Designing a minibinder against Sulfuricurvum CheD

The surface that the binder covered was a mixed patch of helix, strand and loop, with aliphatic and aromatic side chains lying among charged and polar ones. It belonged to CheD, a probable chemoreceptor glutamine deamidase from Sulfuricurvum. The binder was a 69-residue minibinder with three helices. None of these designs was made or assayed, so all structures and binding outcomes are computed predictions.

Target sequence: MNTKKYIHVGEFYIGIKPTEVCTILGSCVSVCLYDRLERIGGMNHYLIPLWNGKGLQSPKYGNIAIHRLIEGMINIGCRIENLEAKIFGGGNVIDTVSQEAMMVGRKNIVIAQEVLGEYRIPVTARDVGGARGRRIMLESQTGRVLLNYINEER

Starting binder: MTEEEKKLGRRIFLAILLLPDLEVELSEEDKAILKKFLNSEEFKEVYEKAKKRRKELEEEFEEEFEENQ

In silico complex, binder last:
């Protein structure tokens, strides 16, 4: 069993040692990056807050969170051209009838796609949207992400 | 040093220098590997590259500062 690391909203982690990086996602989004040649994975967890007063969301928070993760990977020796990404979360886990709440979730996912596209980082997997929360774990050395939906019973 | 020890030592060094908010727990073995890296032939080249990277970041901040005048 490798080191386990839990991250919360606003945090990221990069596994310079083999690490299982874990988080729980409701409406928040996680971007997982992996460099296949260096065998380093990293994960963030962000929410675009509605409190900024500029409509439903501000892309600045999404850009900042993803930029910090990418720059962190590069600073420890990864290269942008070797990175691949996976995107998770953005669920509508609170029972609401608001069309605005559903559109915010979609915009969070689109922002991730747009920012990663600006860096030319391919998105190789997605599990986004829906009504269920998610627990994910990134295996930093392999880039594998394990996912369980929270409202499933055994 | 094995190849895996070299990689780990380098990554620990770079994380300390360039990612101060990344809280990496270091075992005593990890500290020994870092010390070996600091005394290795590779250290000077890695350090010079890290200094160049930091200078690039400082230049980016200066450009942003000028835009905000």
């Amino acid at each position: 069993m490798n080191t386990k690391k839990y991250i919360h909203v606003g945090e990221f982690y990069i596994g310079i040692k083999p690490t299982e990086v874990c988080t729980i996602l409701g409406s928040c989004v996680s971007v997982c990056l992996y460099d296949r040649l260096e065998r380093i994975g990293g994960m963030n967890h962000y929410l675009i807050p509605l409190w900024n007063g500029k409509g439903l969301q501000s892309p600045k928070y999404g850009n900042i969170a993803i930029h910090r993760l990418i720059e962190g990977m590069i600073n420890i020796g990864c290269r942008i051209e070797n990175l691949e990404a996976k995107i998770f979360g953005g669920g509508n886990v609170i029972d609401t009838v608001s069309q605005e709440a559903m559109m915010v979730g979609r915009k969070n996912i689109v922002i991730a796609q747009e920012v990663l596209g600006e860096y030319r980082i391919p998105v190789t997997a997605r599990d986004v949207g829906g009504a269920r929360g998610r627990r994910i774990m990134l295996e930093s050395q392999t880039g594998r992400v394990l996912l369980n939906y929270i409202n499933e019973e055994r | 040093m094995t190849e895996e020890e070299k990689k780990l030592g380098r990554r620990i060094f770079l994380a300390i220098l360039l990612l101060p908010d990344l809280e990496v727990e270091l075992s005593e073995e990890d500290k020994a590997i870092l010390k070996k890296f600091l005394n290795s032939e590779e250290f000077k080249e890695v350090y010079e590259k890290a200094k160049k990277r930091r200078k690039e970041l400082e230049e980016e901040f200066e450009e942003e500062f000028e835009e905000n005048q």

Each candidate was built on the best design so far, initially the starting binder. Swapped residues always belong to the binder, and their contact partners to the target.

Candidate 1. Asp30→Ser changed a residue in helix 2 that lay against the target's Lys17 and formed a salt bridge with it. Next to the starting design, the variant was predicted to bind far worse, and no reliable pose emerged. Serine is short and uncharged, so losing the ion pair was the likely cause.

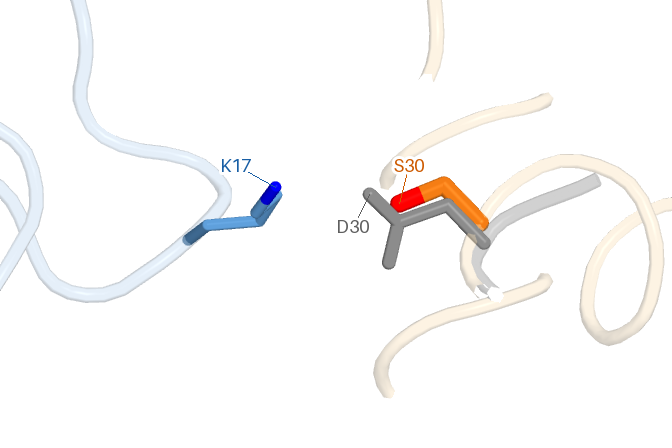
Asp30→Ser beside the target's Lys17, with the old side chain in gray, the new one in orange and target residues in blue. The close-ups each come from a single predicted structure, whose polar contacts are dashed; only those that persist from model to model count as bonds in the text.

Candidate 2. Asp21→Gly + Phe61→Trp altered the loop after helix 1 and a site in helix 3, neither in steady contact with the target. Versus the best design so far, this was probably the stronger binder, and both swaps were kept. Gly21 still made no steady contact, Trp61 grazed the target's Arg68, and the binder's Glu64 gained a salt bridge to that arginine. The new pair may have helped, but neither swap could be credited alone.

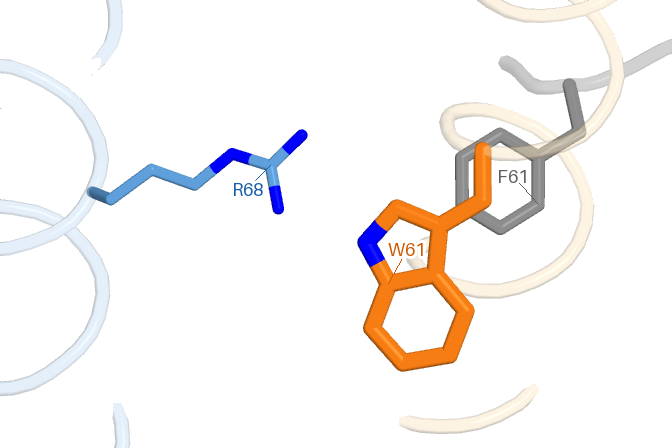
Phe61→Trp near the target's Arg68.

Candidate 3. In Leu8→Asp + Leu18→Tyr + Glu23→Arg, the helix 1 leucines had touched the target: Leu8 lightly at Ile16 and Lys17, Leu18 at Asn75. Glu23, in the loop, had a salt bridge to Lys5 and a backbone hydrogen bond to Tyr13. The combination appeared highly unfavorable to predicted binding, leaving no dependable pose. Arginine facing Lys5 could have turned attraction into repulsion, though either leucine swap might also have hurt.

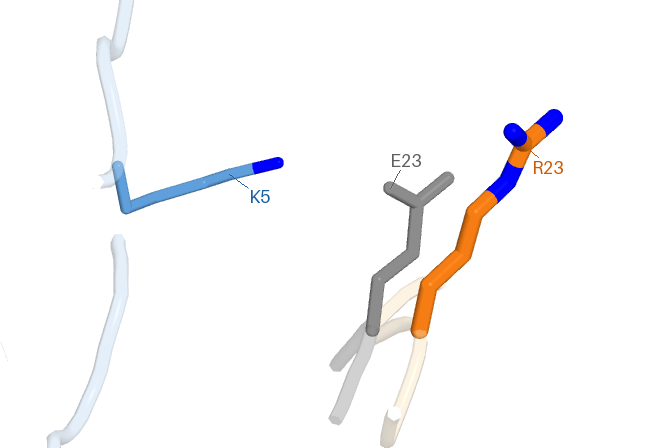
Glu23→Arg and the target's Lys5.

Candidate 4. Leu19→Ala + Glu23→Arg + Arg53→Asn again changed the partner of Lys5. Leu19, in the loop, had rested on the target's Gly72 and Ile76, while Arg53, in helix 3, had a salt bridge to Glu71 and a hydrogen bond to Asn75. Next to the best design so far, modelled binding was much worse, and the pose was uncertain. Nonpolar surface and favorable charges were removed together, so any of these losses could have mattered.

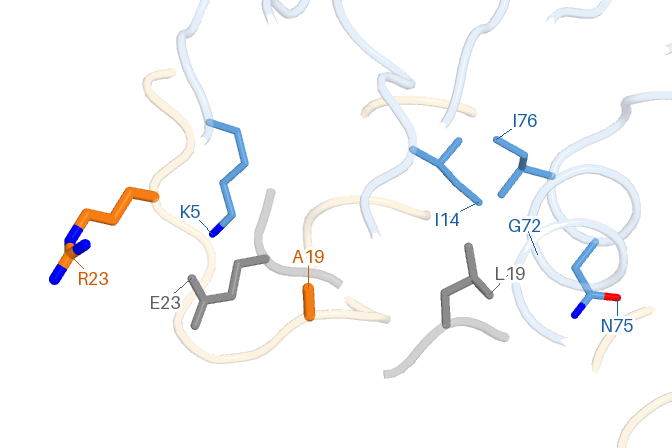
Leu19→Ala + Glu23→Arg with the target's Lys5, Ile14, Gly72, Asn75 and Ile76.

Candidate 5. Asp30→Asn + Arg53→Ser + Glu60→Gln neutralized the partners of the target's Lys17 and Glu71, along with a helix 3 glutamate that sat near the like charge of Glu71. Versus the best design so far, this was probably a far weaker binder. It could not be placed with confidence. Asparagine keeps roughly the shape of aspartate without its charge, which fitted the lesson of candidate 1, although losing Arg53 was another explanation.

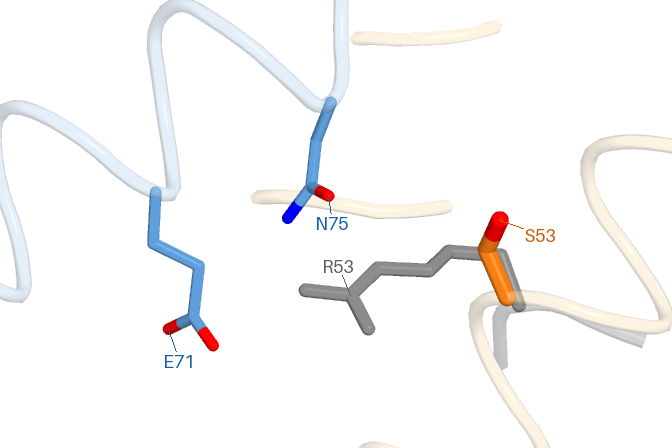
Arg53→Ser with the target's Glu71 and Asn75.

Candidate 6. Leu8→Gln + Leu18→Arg + Val24→Leu revisited the leucines near the target's Ile16, Lys17 and Asn75, and enlarged a loop valine that lay on Ile16. These swaps seemed very unfavorable to computed binding, and no credible pose resulted. Polar replacements may have spoiled nonpolar packing, or Leu24 may have crowded its site.

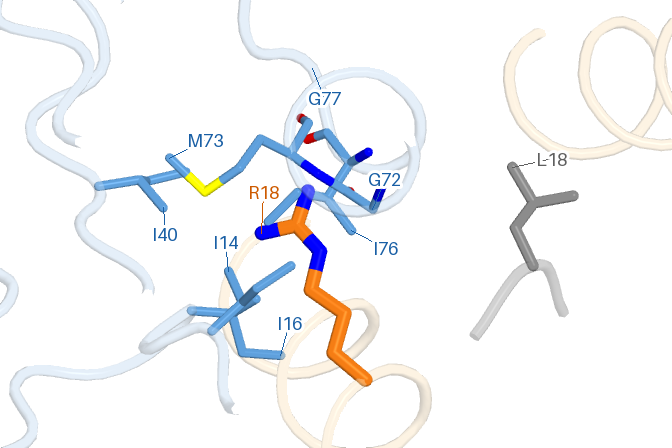
Leu18→Arg with target residues including Ile16, Gly72 and Ile76.

Candidate 7. Glu60→Lys reversed the charge near the target's Glu71. The variant was predicted to bind about as well as the best design so far and was not kept. Lys60 did form a salt bridge with Glu71. Exposed ion pairs often add little, because water already stabilizes both charges, and that may have applied here.

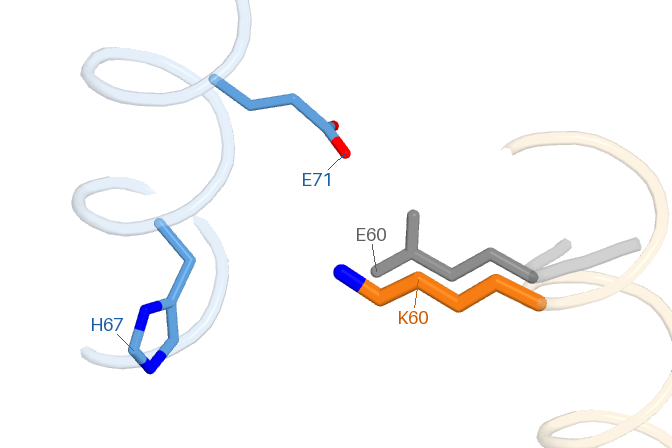
Glu60→Lys near the target's His67 and Glu71.

Candidate 8. Glu23→Pro + Glu60→Lys repeated that reversal and replaced the loop residue that engaged the target's Lys5 and Tyr13. Versus the best design so far, this was probably the weaker binder. Lys60 paired with Glu71 again. Pro23 lay against Tyr13, but the position's salt bridge and backbone hydrogen bond disappeared, as did a backbone hydrogen bond from the binder's Glu25 to Lys17. Since Lys60 alone had been neutral, the uncharged, rigid proline was the likely cause.

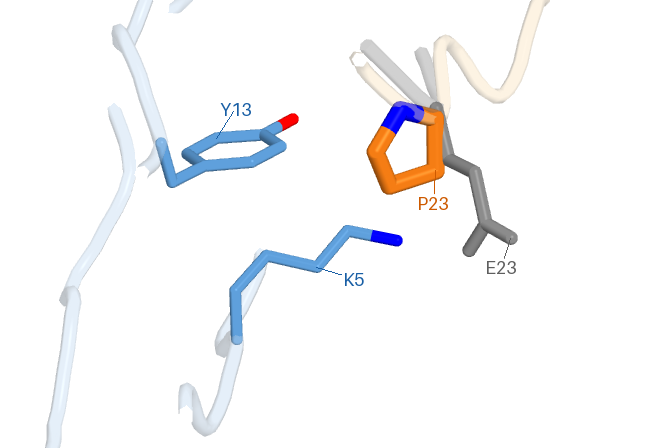
Glu23→Pro with the target's Lys5 and Tyr13.

Candidate 9. Arg11→Lys + Glu25→Arg changed helix 1 and the loop. Arg11 had lain across the target's Ile16 and Ile40, with a salt bridge to Glu38 and a hydrogen bond to its backbone, while Glu25 had its backbone bond to Lys17. The pair appeared strongly unfavorable to predicted binding, with no trustworthy pose. Lysine lacks arginine's broad hydrogen-bonding head, and Arg25 may have been repelled by the target's lysines, but these effects were not separated.

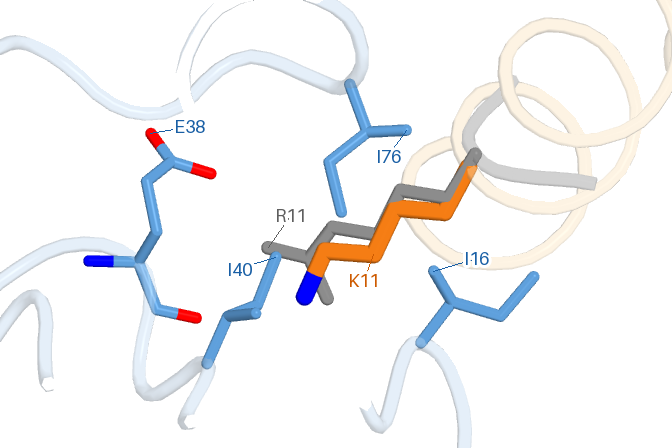
Arg11→Lys with the target's Ile16, Glu38, Ile40 and Ile76.

Candidate 10. Leu19→Val shortened the loop side chain resting on the target's Gly72 and Ile76. Next to the best design so far, the variant was predicted to bind better, and it was carried forward. Val19 now sat on Phe12 and Gly72. The binder's Leu22 also reached Phe12, and Leu18 gained a backbone hydrogen bond to Asn75, while Glu23 and Glu25 lost their backbone bonds. The compact, branched valine apparently let the loop settle more snugly.

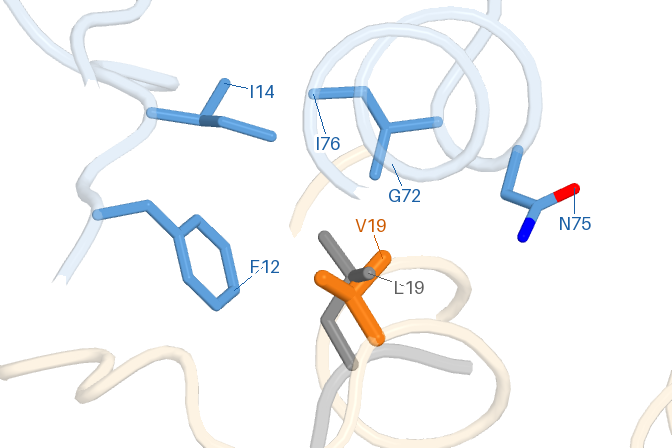
Leu19→Val with target residues including Phe12, Gly72 and Ile76.

Candidate 11. Arg11→Leu + Glu23→Tyr removed the charged partners of the target's Glu38 and Lys5. Versus the best design so far, this was probably a weaker binder. Leu11 kept the packing on Ile16 and Ile40 and added Ile76, whereas Tyr23 only brushed Lys5 and Tyr13. The binder's Lys7 took over the bonds to Glu38, and Ala15 settled on Ile16. These gains apparently did not make up for the original polar contacts.

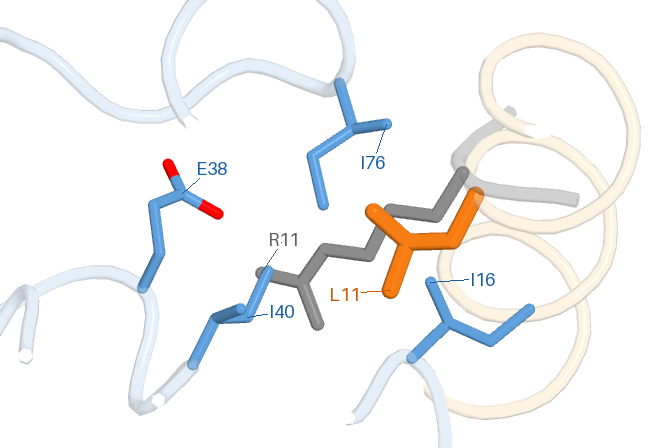
Arg11→Leu with the target's Ile16, Glu38, Ile40 and Ile76.

Candidate 12. In Leu18→Tyr + Val24→Gly + Leu57→Val, Leu18 had engaged the target's Asn75, Val24 had lightly touched Ile16, and Leu57, in helix 3, had leaned on Glu71. The set seemed highly unfavorable to modelled binding, and the binder's placement was unresolved. Tyrosine may have been too bulky, as it may have been in candidate 3, or the smaller residues may have loosened the loop and helix packing.

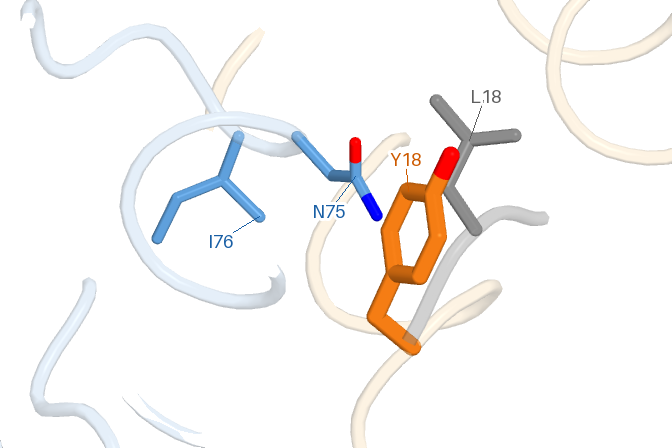
Leu18→Tyr with the target's Asn75 and Ile76.

Candidate 13. Leu14→His + Glu23→Trp replaced a helix 1 contact with the target's Ile76 and the salt bridge to Lys5. Next to the best design so far, predicted binding was far worse, without a convincing pose. Polar histidine was plausibly a poor match for isoleucine, and tryptophan could not supply the lost charge.

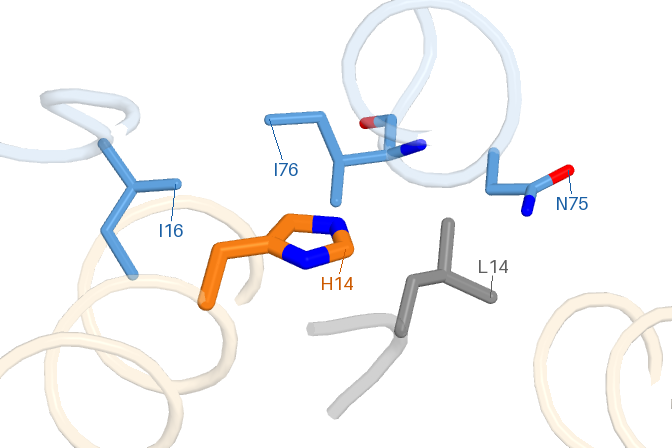
Leu14→His with the target's Ile16, Asn75 and Ile76.

Candidate 14. Ala15→Tyr + Pro20→Asp changed two residues with only glancing contacts, Ala15 in helix 1 with the target's Ile16 and Ile76, and Pro20 in the loop with Phe12. Versus the best design so far, this was probably a much weaker binder. No reliable pose was found. There may have been no room for tyrosine, or the loop may have needed proline's rigidity.

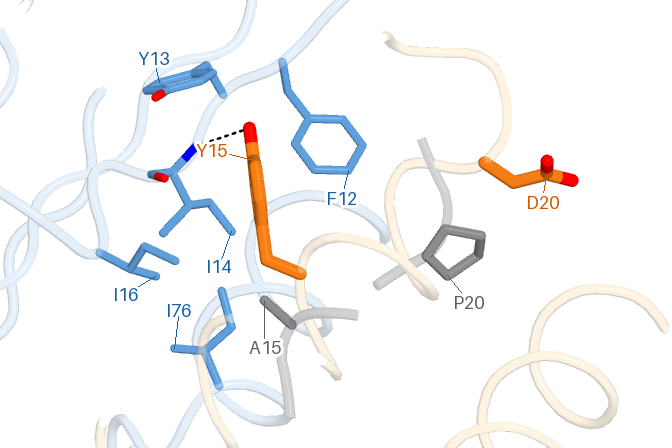
Ala15→Tyr + Pro20→Asp with target residues including Phe12, Ile16 and Ile76.

Candidate 15. Glu25→Asp + Leu38→Lys + Glu60→Lys changed a loop residue and a helix 2 residue, both then without steady target contacts, plus the glutamate near the target's Glu71. Together they appeared favorable to predicted binding, and all were kept. Asp25 formed a salt bridge with Lys5, Lys60 formed one with Glu71, and the binder's Lys38 made no steady contact. Lys60 had been neutral in an earlier background, making Asp25 a plausible contributor, though it was never tried alone.

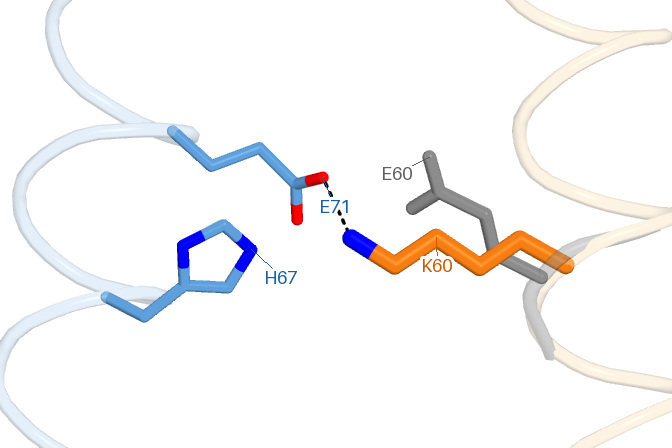
Glu60→Lys with the target's His67 and Glu71.

Candidate 16. Pro20→Trp replaced the loop proline that skimmed the target's Phe12. Next to the best design so far, computed binding was much worse, and the pose was uncertain. So light a contact did not explain the result. Proline more likely held the loop in shape, which would also fit candidate 14.

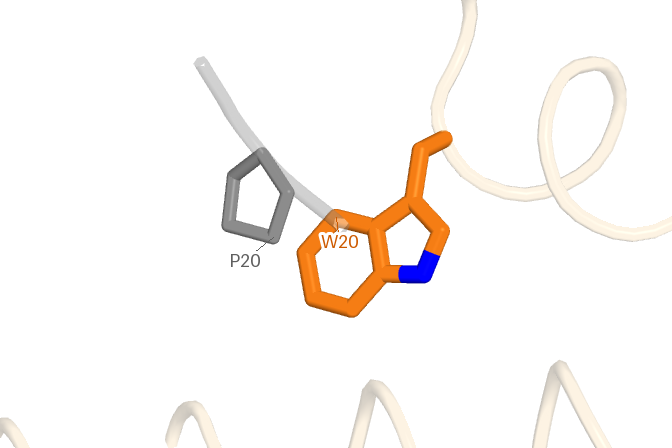
Pro20→Trp, with no target residue close enough to be drawn.

Candidate 17. In Ala15→Met + Leu18→Ile + Lys60→Ala, the old residues had contacted the target's Ile16, Asn75 and Glu71, respectively. Versus the best design so far, this was probably a far weaker binder, and it lacked a dependable pose. Given the small effect of position 60 in candidate 7, crowding by methionine or the different branching of isoleucine seemed likelier causes than the lost salt bridge.

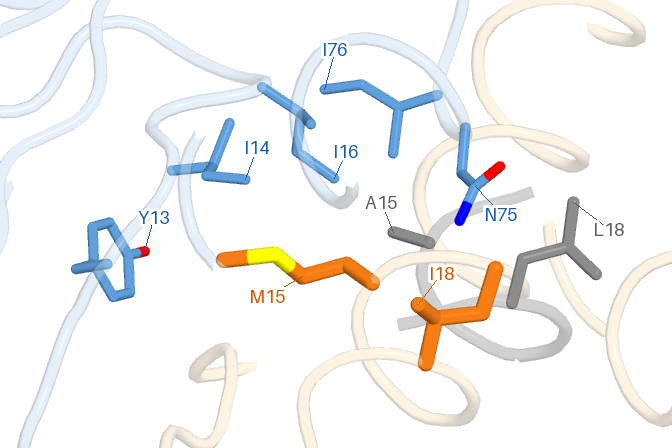
Ala15→Met + Leu18→Ile with target residues including Ile16, Asn75 and Ile76.

The best design overall was candidate 15, which carried Asp21→Gly + Leu19→Val + Glu25→Asp + Leu38→Lys + Glu60→Lys + Phe61→Trp. It was predicted to bind far better than the starting design, with a confidently modelled interface.

Final binder: MTEEEKKLGRRIFLAILLVPGLEVDLSEEDKAILKKFKNSEEFKEVYEKAKKRRKELEEKWEEEFEENQ

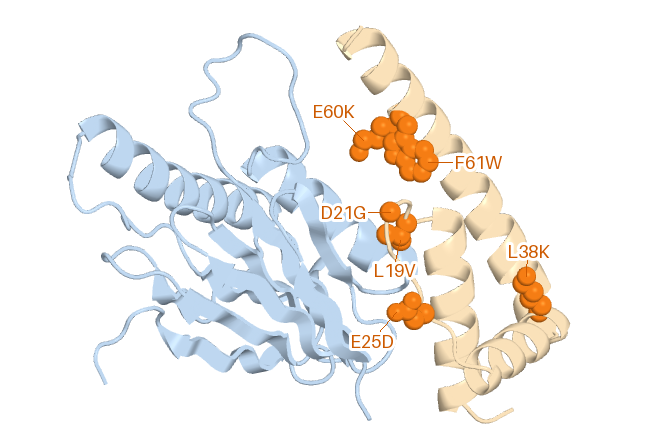
The final complex, with the target in pale blue, the binder in pale orange and the side chains that differ from the start as orange spheres.

For this target, the predictions favored closely fitted nonpolar side chains from helix 1 and the following loop. The binder's Leu14 covered Ile76, Ile12 and Ala15 met Ile16, and Leu18 lay on Asn75. Val19 sat on Phe12 and Gly72, and Leu22 spanned Phe12 to Ile14. Single swaps supported valine at 19 and proline at 20.

Around that patch, the predictions favored complementary charges: binder acids at 23 and 25 for the target's Lys5, Asp30 for Lys17, Glu64 for Arg68, Arg11 for Glu38, and Arg53 for Glu71 and Asn75. Lysine at 60 was compatible but added little alone.

The predictions argued most directly against removing the charge at binder position 30 or replacing Pro20. They also disfavored replacing Arg11, Leu14, Leu18, Glu23 or Arg53 and enlarging Ala15, although those warnings came from combined swaps and were less certain.